The target is an IS200/IS605 family transposase from a Candidatus Woesearchaeota archaeon.

Target sequence: MRTKRTRHSVYNINYHMVWCPKYRKKILIGTVKDLVENTIKEICDARGWELISLSVQPDHIHTFLSVSPIFSPMFVVKVLKGATAVRAVKEHRFAKRFWSPSYYVGTAGTVTEKTIQKYIQEQEITR

Starting binder: MSELEKLNKMDLSSKEAQESIIKKLIKAVKKEIKKGKESQGVKYWIDMVSAIERLADAFGLDDAVDKRFKSGNLKDDLKILEFMLKKLKEQ

Here is the predicted structure of the unmutated complex.
């Protein structure tokens, strides 16, 4: 029956993600910090990703996001890194490789597990 | 990890120093994997990425190493370290 399937079972996953400048340079200060912060906020708004918290330190960025499970941590990080790097290189003449290509993702499964289970239970129509 | 911070400050001007540090990092990562760990906290991840990038820069392997980075888990760190050690020995 298509009617049950069209009610799209959508739930969000919370990601704690951290990444840092190449060589862990302390370059996320002043106007560079402002540019990175504003770009991340703009992208999250444009894509419908809930930016729960954002902390830009001189040598790393901590983000806590709520996103649809169709977006992997790698995809989210790649979008945010790409947009911020392009603007930072253009406006502040940084060399290529503004970001380290690595990232940390913590608690993606454990942070969202109770939320996912609760959401699934709320979506069960016939049990 | 205090030892990882110390390794990030060591002189990398010689191949002998580079090889010694990579072997120490491999040993440390294997020890954590043997304990059943898949990853560690943010500070460990930042220090490990810094160490790998310093070593890759010293070897002229930045491009090859950058392509091998994934999320910060111990098994991926080990693969990168073993790749770098192999390349150093081939020089």
């Amino acid at each position: 029956m298509r009617t049950k399937r069209t009610r799209h079972s959508v739930y969000n996953i919370n990601y704690h993600m951290v990444w840092c400048p190449k060589y862990r340079k302390k370059i996320l200060i002043g106007t560079v910090k402002d540019l990175v912060e504003n770009t991340i906020k703009e992208i999250c708004d444009a894509r419908g990703w809930e930016l729960i918290s954002l902390s830009v330190q001189p040598d790393h960025i901590h983000t806590f996001l709520s996103v649809s499970p169709i977006f992997s941590p790698m995809f989210v990080v790649k979008v945010l890194k790409g947009a911020t790097a392009v603007r930072a290189v253009k406006e502040h003449r940084f060399a290529k490789r503004f970001w380290s290509p690595s990232y940390y993702v913590g608690t993606a499964g454990t942070v969202t597990e109770k939320t996912i289970q609760k959401y699934i239970q709320e979506q069960e129509i016939t049990r | 990890m205090s030892e990882l911070e110390k390794l990030n400050k060591m002189d990398l001007s010689s191949k002998e120093a580079q090889e010694s540090i990579i072997k120490k990092l491999i040993k440390a990562v294997k020890k954590e994997i043997k304990k059943g760990k898949e990853s560690q906290g943010v500070k460990y991840w930042i220090d490990m990425v810094s160490a790998i990038e310093r070593l890759a820069d010293a070897f002229g392997l930045d491009d090859a190493v950058d392509k091998r980075f994934k999320s910060g888990n111990l098994k991926d760190d080990l693969k990168i370290l073993e790749f770098m050690l192999k390349k150093l020995k081939e020089q």

All structures and binding effects described here are computed predictions, not experimental measurements.

## Trial 1: Glu53Ile/Ser71Arg

In the starting binder, our baseline, Glu53 on helix 3 forms a salt bridge with target Lys22 and hydrogen-bonds to Ser100 and the Tyr23 backbone. Binder loop residue Ser71 rests against target Tyr103. Is Glu53Ile/Ser71Arg likely to strengthen binding?

Result: No, it probably weakens it greatly. Ile53 keeps only contact with Tyr23, and Arg71 finds no steady partner. The binder shifts, losing salt bridges to target Arg24 and Arg97. Removing the carboxylate may release an anchor, though Arg71 could also contribute.

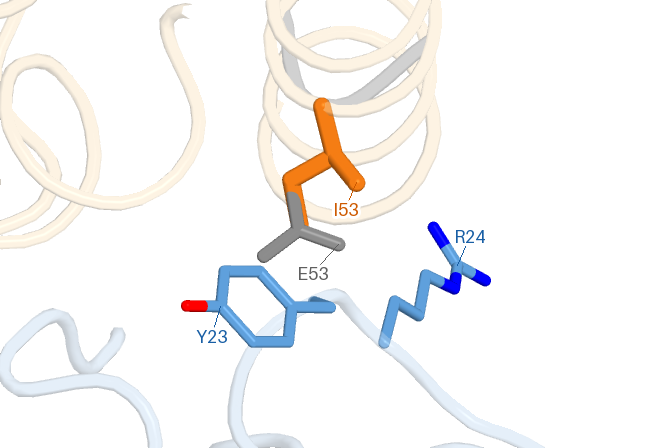
Glu53Ile near target Tyr23 and Arg24, with the old side chain overlaid in gray, the new one orange and target residues blue. Dashes in these pictures mark polar contacts in a single prediction; only those that persist from model to model count as bonds in the text.

## Trial 2: Val49Thr/Gly72Phe

Binder Val49, on helix 3, touches target Ser102, while Gly72 in the loop shares a backbone hydrogen bond with target Tyr103. Does Val49Thr/Gly72Phe weaken predicted binding?

Result: Yes, severely. Thr49 only grazes target Ser100, and Phe72 lies against Tyr103 without the backbone bond. Binder Trp45 also loses its hydrogen bond to Ser102. New contacts elsewhere apparently cannot replace these bonds.

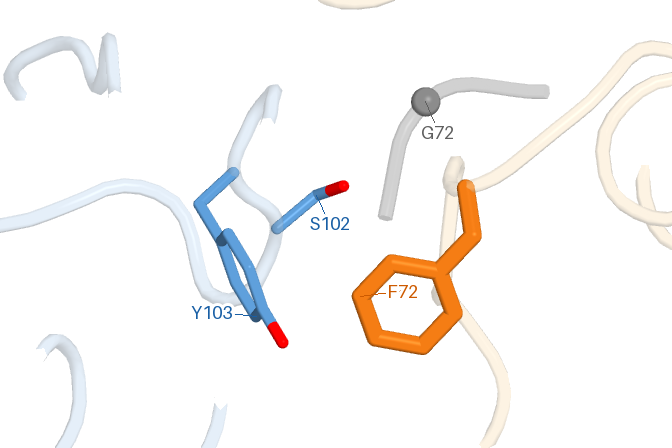
Gly72Phe beside target Ser102 and Tyr103.

## Trial 3: Asp66Glu/Phe69Gly

Binder Asp66, on helix 4, bridges target Lys22 and Arg97 and touches Pro101. Phe69, in the binder's loop, covers Pro101 and Ser102. Does Asp66Glu/Phe69Gly help, hurt or leave predicted binding unchanged?

Result: It hurts badly. Glu66 keeps Arg97 and Pro101 but loses Lys22, Gly69 hardly reaches the target, and binder Trp45 loses its bond to Ser102. The longer acid may fit poorly, and glycine probably leaves a gap.

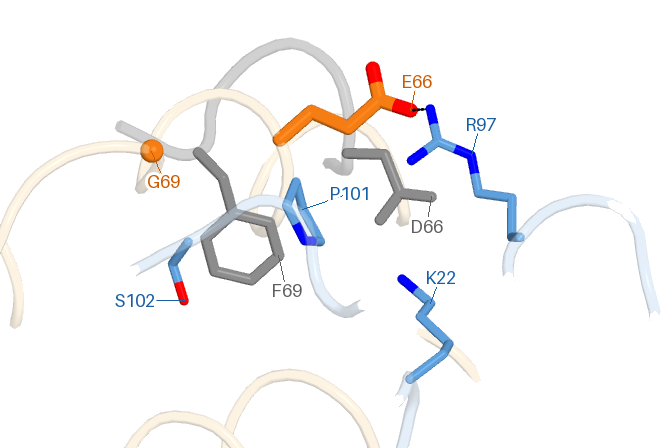
Asp66Glu/Phe69Gly with target Lys22, Arg97, Pro101 and Ser102.

## Trial 4: Glu53Leu/Phe69Tyr

Binder Glu53 ties together target Lys22, Tyr23 and Ser100, and Phe69 lies over Pro101 and Ser102. Should we consider Glu53Leu/Phe69Tyr a downgrade from the baseline?

Result: Yes, a large predicted downgrade, with no reliable placement of the binder. Leucine cannot supply glutamate's polar bonds, which is a plausible cause, but the effect of tyrosine's added hydroxyl cannot be separated out.

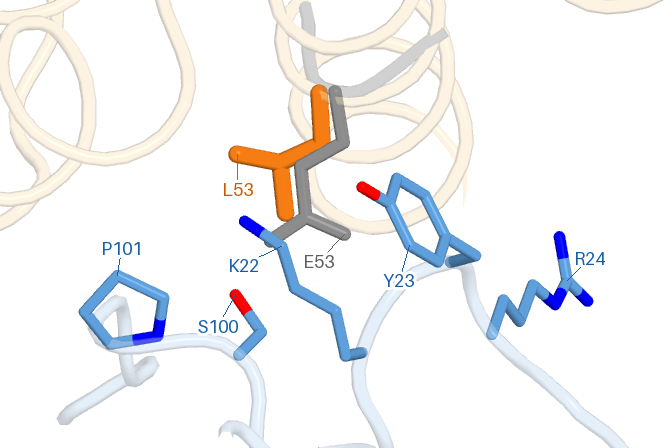
Glu53Leu, overlaid on the baseline pose, near target Lys22, Tyr23 and Ser100.

## Trial 5: Ile46Tyr/Asp63Thr/Ser71Asp

Binder Ile46, on helix 3, sits against target Arg24 and His60. Asp63, on helix 4, pairs with target Arg97, and Ser71 touches Tyr103. Is Ile46Tyr/Asp63Thr/Ser71Asp likely to strengthen binding?

Result: No, it probably weakens it. Tyr46 adds hydrogen bonding to Arg24 and reaches target Gln123, but Thr63 and Asp71 only brush their partners, and binder Gly72 loses its backbone bond. The losses seem to outweigh the gains.

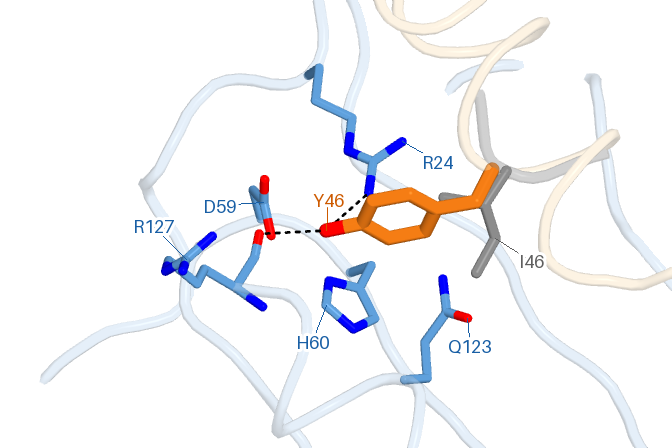
Ile46Tyr, with the old binder overlaid, near target Arg24, His60 and Gln123.

## Trial 6: Asp63Leu

Binder Asp63 offers a negative charge to target Arg97. Is Asp63Leu, on its own, expected to weaken binding?

Result: Yes, greatly, and no dependable pose emerges. Leucine is similar in size but uncharged. Since threonine also appeared in a weaker variant, the salt bridge is probably what matters here.

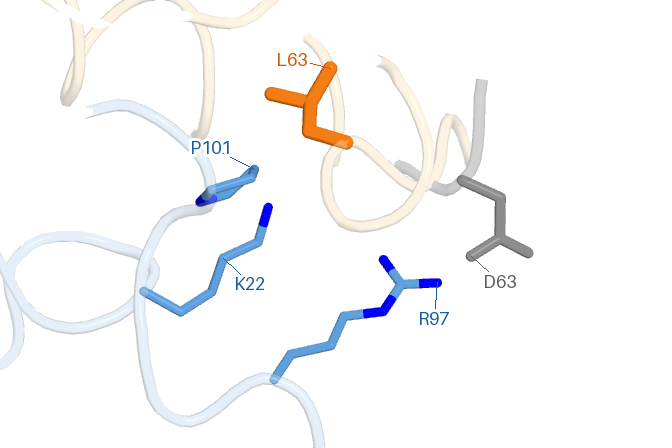
Asp63Leu, overlaid on the baseline pose, near target Lys22, Arg97 and Pro101.

## Trial 7: Asp57Ala

Binder Asp57, on helix 3, leans against target Tyr23. How would you rate Asp57Ala: helpful, harmful or neutral?

Result: Neutral in the prediction, so the baseline stays. Ala57 makes only faint contact with Tyr23. Unlike Asp63, this aspartate has no salt bridge to the target, which may explain why it is dispensable.

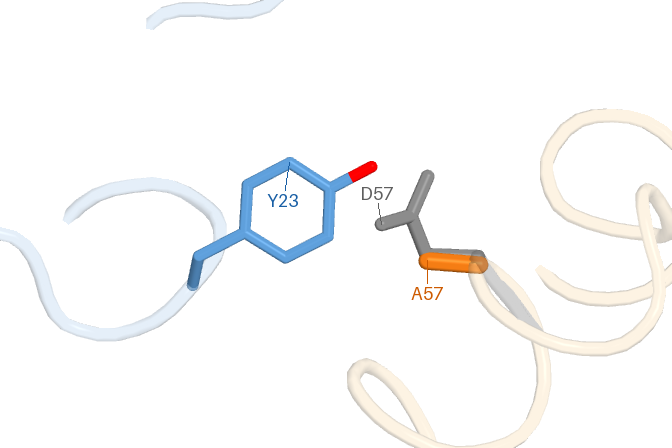
Asp57Ala beside target Tyr23.

## Trial 8: Lys70Met

Lys70, in the binder's loop, only skims target Ser102 and Tyr103. Would the Lys70Met variant be a step down from the baseline?

Result: Yes, a predicted downgrade. Met70 is equally peripheral, but its neighbours suffer: Phe69 leaves target Pro101, Ser71 leaves Tyr103, and Gly72 loses its backbone bond. Despite added contacts elsewhere, the substitution appears to cost binding by unsettling the loop.

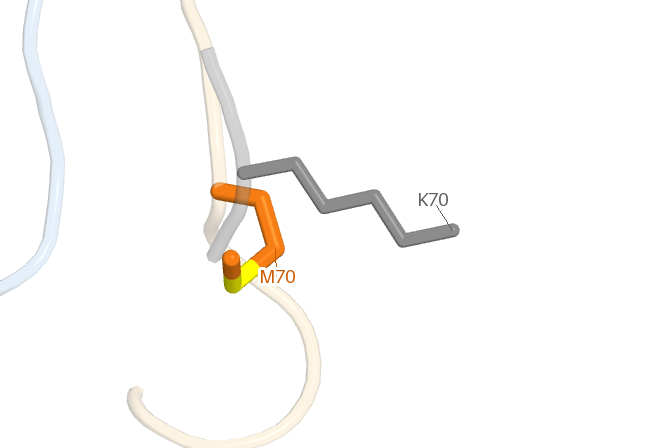
Lys70Met, with no target residue close enough to be drawn.

## Trial 9: Ser50Asp

Binder Ser50, on helix 3, lies just within reach of target Arg24. Is Ser50Asp likely to strengthen binding?

Result: No, it is probably neutral, and it is not kept. Asp50 settles against Arg24 without forming a salt bridge. Binder Asp47 already pairs with that arginine, so another acid may add little.

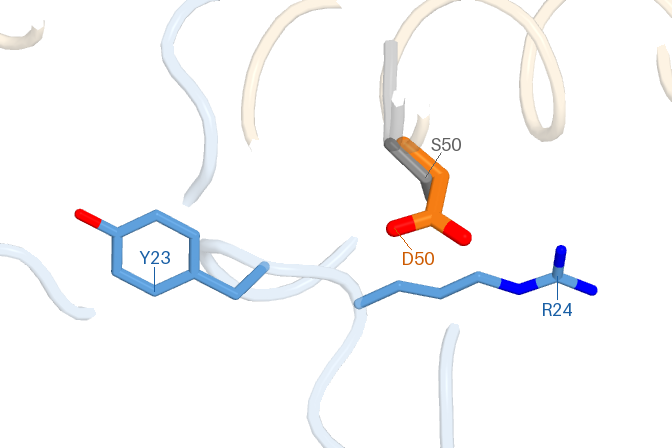
Ser50Asp near target Tyr23 and Arg24.

## Trial 10: Trp45Pro

Binder Trp45, on helix 3, spans target Val18, Trp19, Cys20, Ser102, Tyr103 and Tyr104, and hydrogen-bonds to Ser102. Does Trp45Pro weaken predicted binding?

Result: Yes, drastically, leaving no credible pose. Proline removes both the broad ring surface and its hydrogen bond donor, and it may also distort the helix.

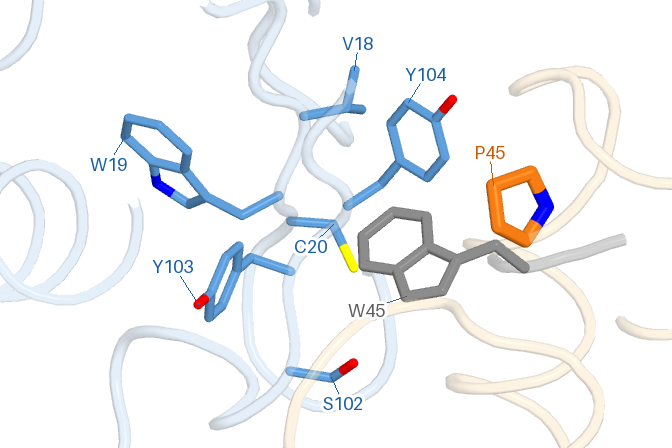
Trp45Pro among target Val18, Trp19, Cys20, Ser102, Tyr103 and Tyr104.

## Trial 11: Asp57Tyr/Ser71Tyr

Binder Asp57 touches target Tyr23, and Ser71 touches target Tyr103. Is Asp57Tyr/Ser71Tyr expected to help, hurt or make no difference?

Result: It hurts predicted binding. Tyr57 stays against Tyr23, but Tyr71 moves onto target Pro101 and Ser102, with a backbone hydrogen bond to Ser102. Binder Phe69 loses that site and Gly72 loses its backbone bond, suggesting that the new ring displaces useful contacts.

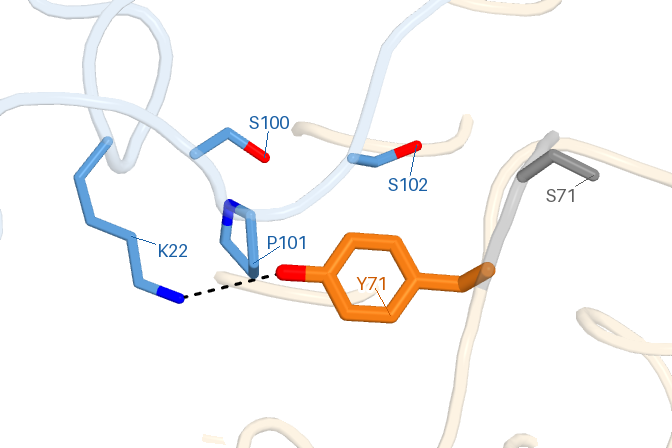
Ser71Tyr, with the old binder overlaid, near target Pro101 and Ser102.

## Trial 12: Glu53His/Asp57Leu

Binder Glu53 and Asp57 both contact target Tyr23, with Glu53 also bonding to Lys22 and Ser100. Should Glu53His/Asp57Leu count as a downgrade?

Result: Yes, a large predicted one, and the binder's position becomes uncertain. Histidine can form hydrogen bonds but lacks the negative charge that suits Lys22. Because position 57 tolerates alanine, His53 is the likelier cause, though it is not isolated.

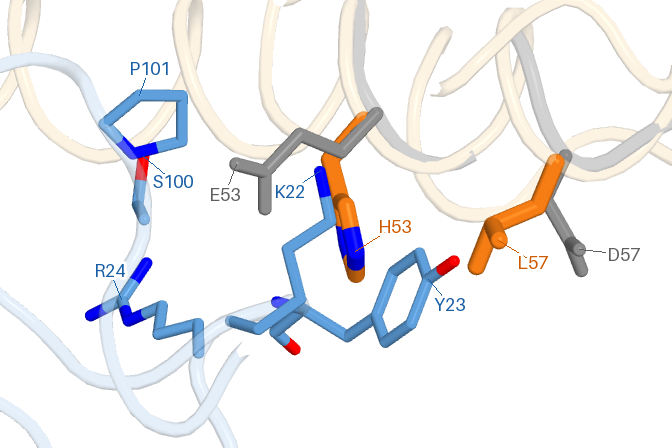
Glu53His/Asp57Leu, overlaid on the baseline pose, near target Lys22, Tyr23 and Ser100.

## Trial 13: Gln40Glu/Glu53Arg/Asp57Asn

Gln40, in a binder loop, grazes target Tyr104. Binder Glu53 pairs with target Lys22, and Asp57 meets Tyr23. Is Gln40Glu/Glu53Arg/Asp57Asn likely to strengthen binding?

Result: No, it probably weakens it sharply, and no convincing pose is found. Arg53 would bring positive charge toward target Lys22 and Arg24. Repulsion is a reasonable inference, although the other substitutions may contribute.

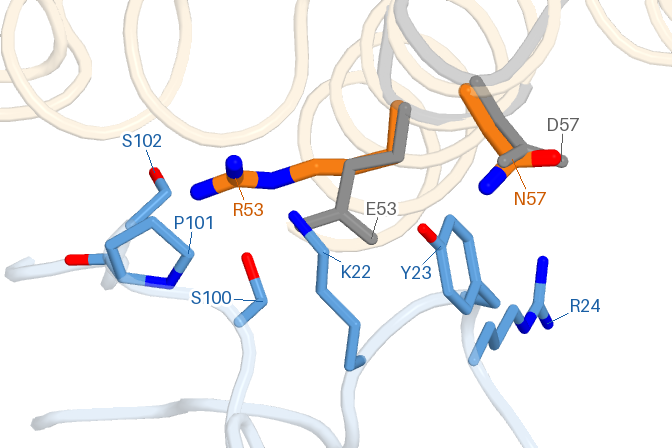
Glu53Arg/Asp57Asn, overlaid on the baseline pose, near target Lys22, Tyr23, Arg24 and Ser100.

## Trial 14: Val42Leu/Asp47Thr/Asp62Arg

On helix 3, binder Val42 nestles against target Val18 and Tyr104, and Asp47 pairs with Arg24. On helix 4, Asp62 bonds to target Lys22 and Tyr23. Does Val42Leu/Asp47Thr/Asp62Arg weaken predicted binding?

Result: Yes, greatly, with no trustworthy pose. Removing one acid and reversing the charge of another probably suits this basic surface poorly. Leu42 cannot be judged separately.

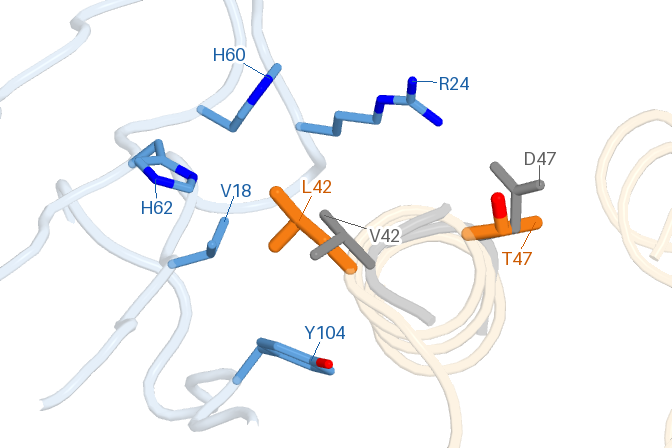
Val42Leu/Asp47Thr, overlaid on the baseline pose, near target Val18, Arg24 and Tyr104.

## Trial 15: Ile46Leu/Phe69Met/Asp76Asn

Binder Ile46 touches target Arg24 and His60, and Phe69 covers Pro101 and Ser102. Asp76, on helix 5, has no steady target contact. How does Ile46Leu/Phe69Met/Asp76Asn rate: helpful, harmful or neutral?

Result: It helps predicted binding and becomes the baseline. Leu46 keeps its partners and adds target Cys20, Met69 holds Pro101 and Ser102, and Asn76 stays clear. The reshaped hydrophobic side chains may fit better, but no single substitution can take the credit.

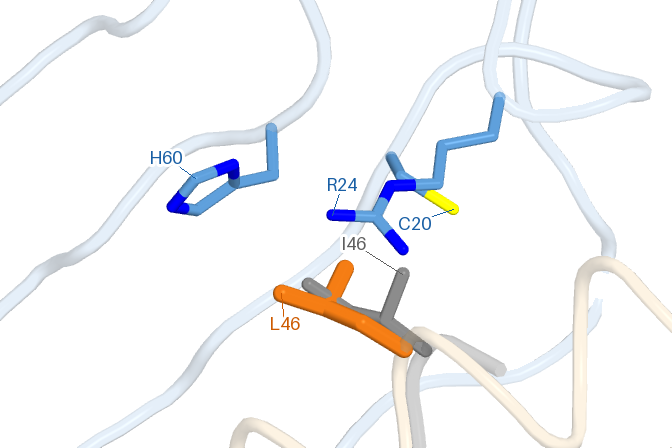
Ile46Leu with target Cys20, Arg24 and His60.

## Trial 16: Gly72Asn

Binder Gly72 holds target Tyr103 through a backbone hydrogen bond. Should we regard Gly72Asn as a downgrade from the baseline?

Result: No, it is a predicted upgrade and is carried forward. Asn72 preserves that bond, touches target Tyr104 and hydrogen-bonds to the Val105 backbone, although binder Trp45 loses contact with Cys20. A compact amide seems able to bond along this strand edge, whereas the phenylalanine variant lost the original bond.

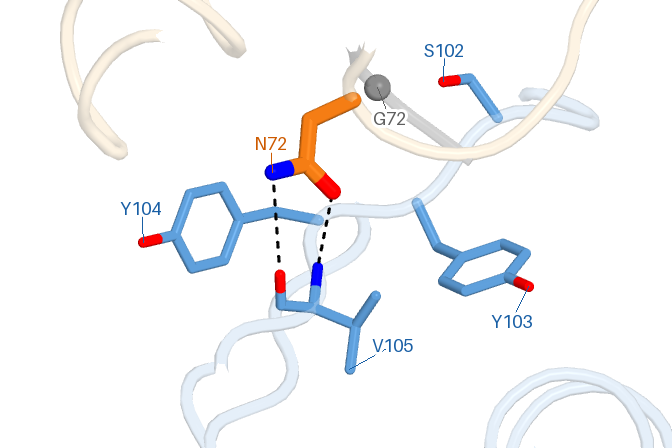
Gly72Asn alongside target Ser102, Tyr103, Tyr104 and Val105.

## Trial 17: Gln40Ala/Leu61Ile

Binder Gln40 lightly brushes target Tyr104, and Leu61, on helix 4, makes no lasting target contact. Is Gln40Ala/Leu61Ile likely to strengthen binding?

Result: Yes, likely, and both substitutions join the baseline. Ala40 remains marginal and Ile61 remains away from the target, so the contacts do not explain the gain.

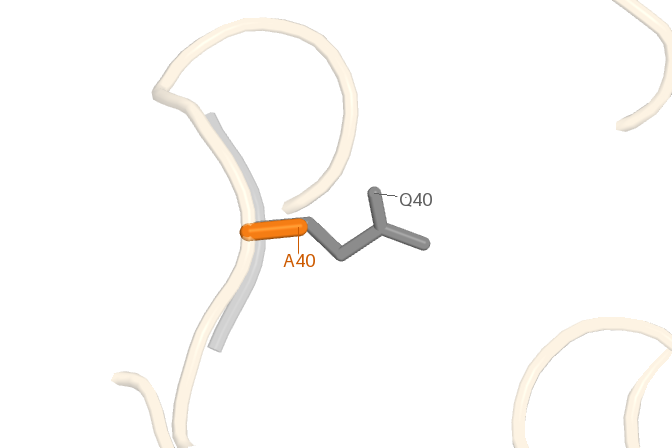
Gln40Ala, with no target residue close enough to be drawn.

## Trial 18: Ala40Arg/Val42Ile/Asp66Tyr

Binder Ala40 skims target Tyr104, Val42 meets Val18 and Tyr104, and Asp66 bridges Lys22 and Arg97 beside Pro101. Does Ala40Arg/Val42Ile/Asp66Tyr weaken predicted binding?

Result: Yes, it does, so the baseline stands. Arg40 and Ile42 make much the same contacts as before. Tyr66 lies against Arg97 and Pro101 but cannot form salt bridges. That loss is the likeliest cause, even though binder Asp62 picks up Lys22.

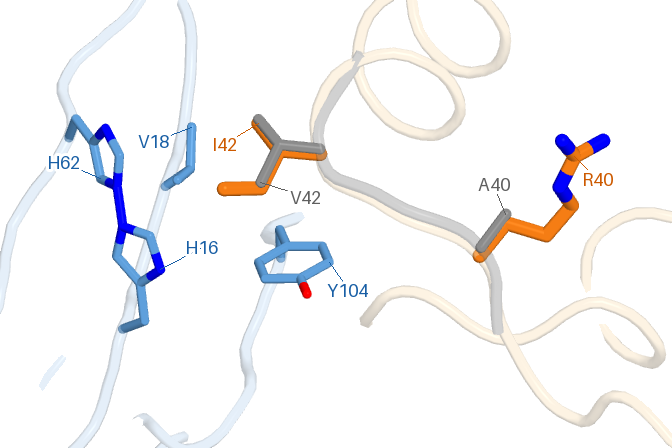
Val42Ile/Ala40Arg with target His16, Val18, His62 and Tyr104.

## What the target wants

The best design comes from trial 17 and carries Gln40Ala/Ile46Leu/Leu61Ile/Phe69Met/Gly72Asn/Asp76Asn. Its interface is confidently modelled, and its predicted binding is far better than that of the starting binder.

Final binder: MSELEKLNKMDLSSKEAQESIIKKLIKAVKKEIKKGKESAGVKYWLDMVSAIERLADAFGIDDAVDKRMKSNNLKNDLKILEFMLKKLKEQ

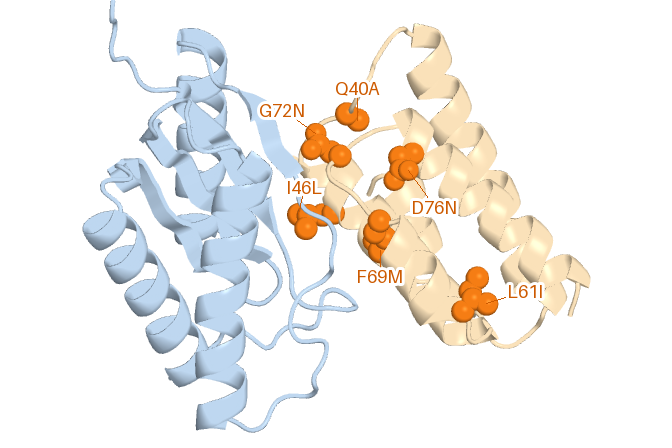
The final complex, with the target pale blue, the binder pale orange and side chains that differ from the start as orange spheres.

The predictions favor acids facing the target's basic loops: binder Asp47 at Arg24, Glu53 at Lys22, Asp62 and Asp63 at Arg97, and Asp66 between Lys22 and Arg97. Every variant that alters one of these fares worse, though only Asp63 is tested alone. The acid at position 57 is optional, and one at position 50 brings no clear benefit.

They also favor a hydrophobic patch, with binder Val42 and the large ring of Trp45 against target Val18 and Tyr104, Leu46 against Cys20, Arg24 and His60, and Met69 over Pro101 and Ser102. In the binder's loop, they favor Lys70, a small Ser71, and Asn72 bonding to the backbone of target Tyr103 and Val105.

The changes to avoid, by these predictions, are neutralizing or reversing the paired acids, putting proline at position 45, and placing bulky side chains at 71 or 72, where they appear to cost the loop its existing contacts.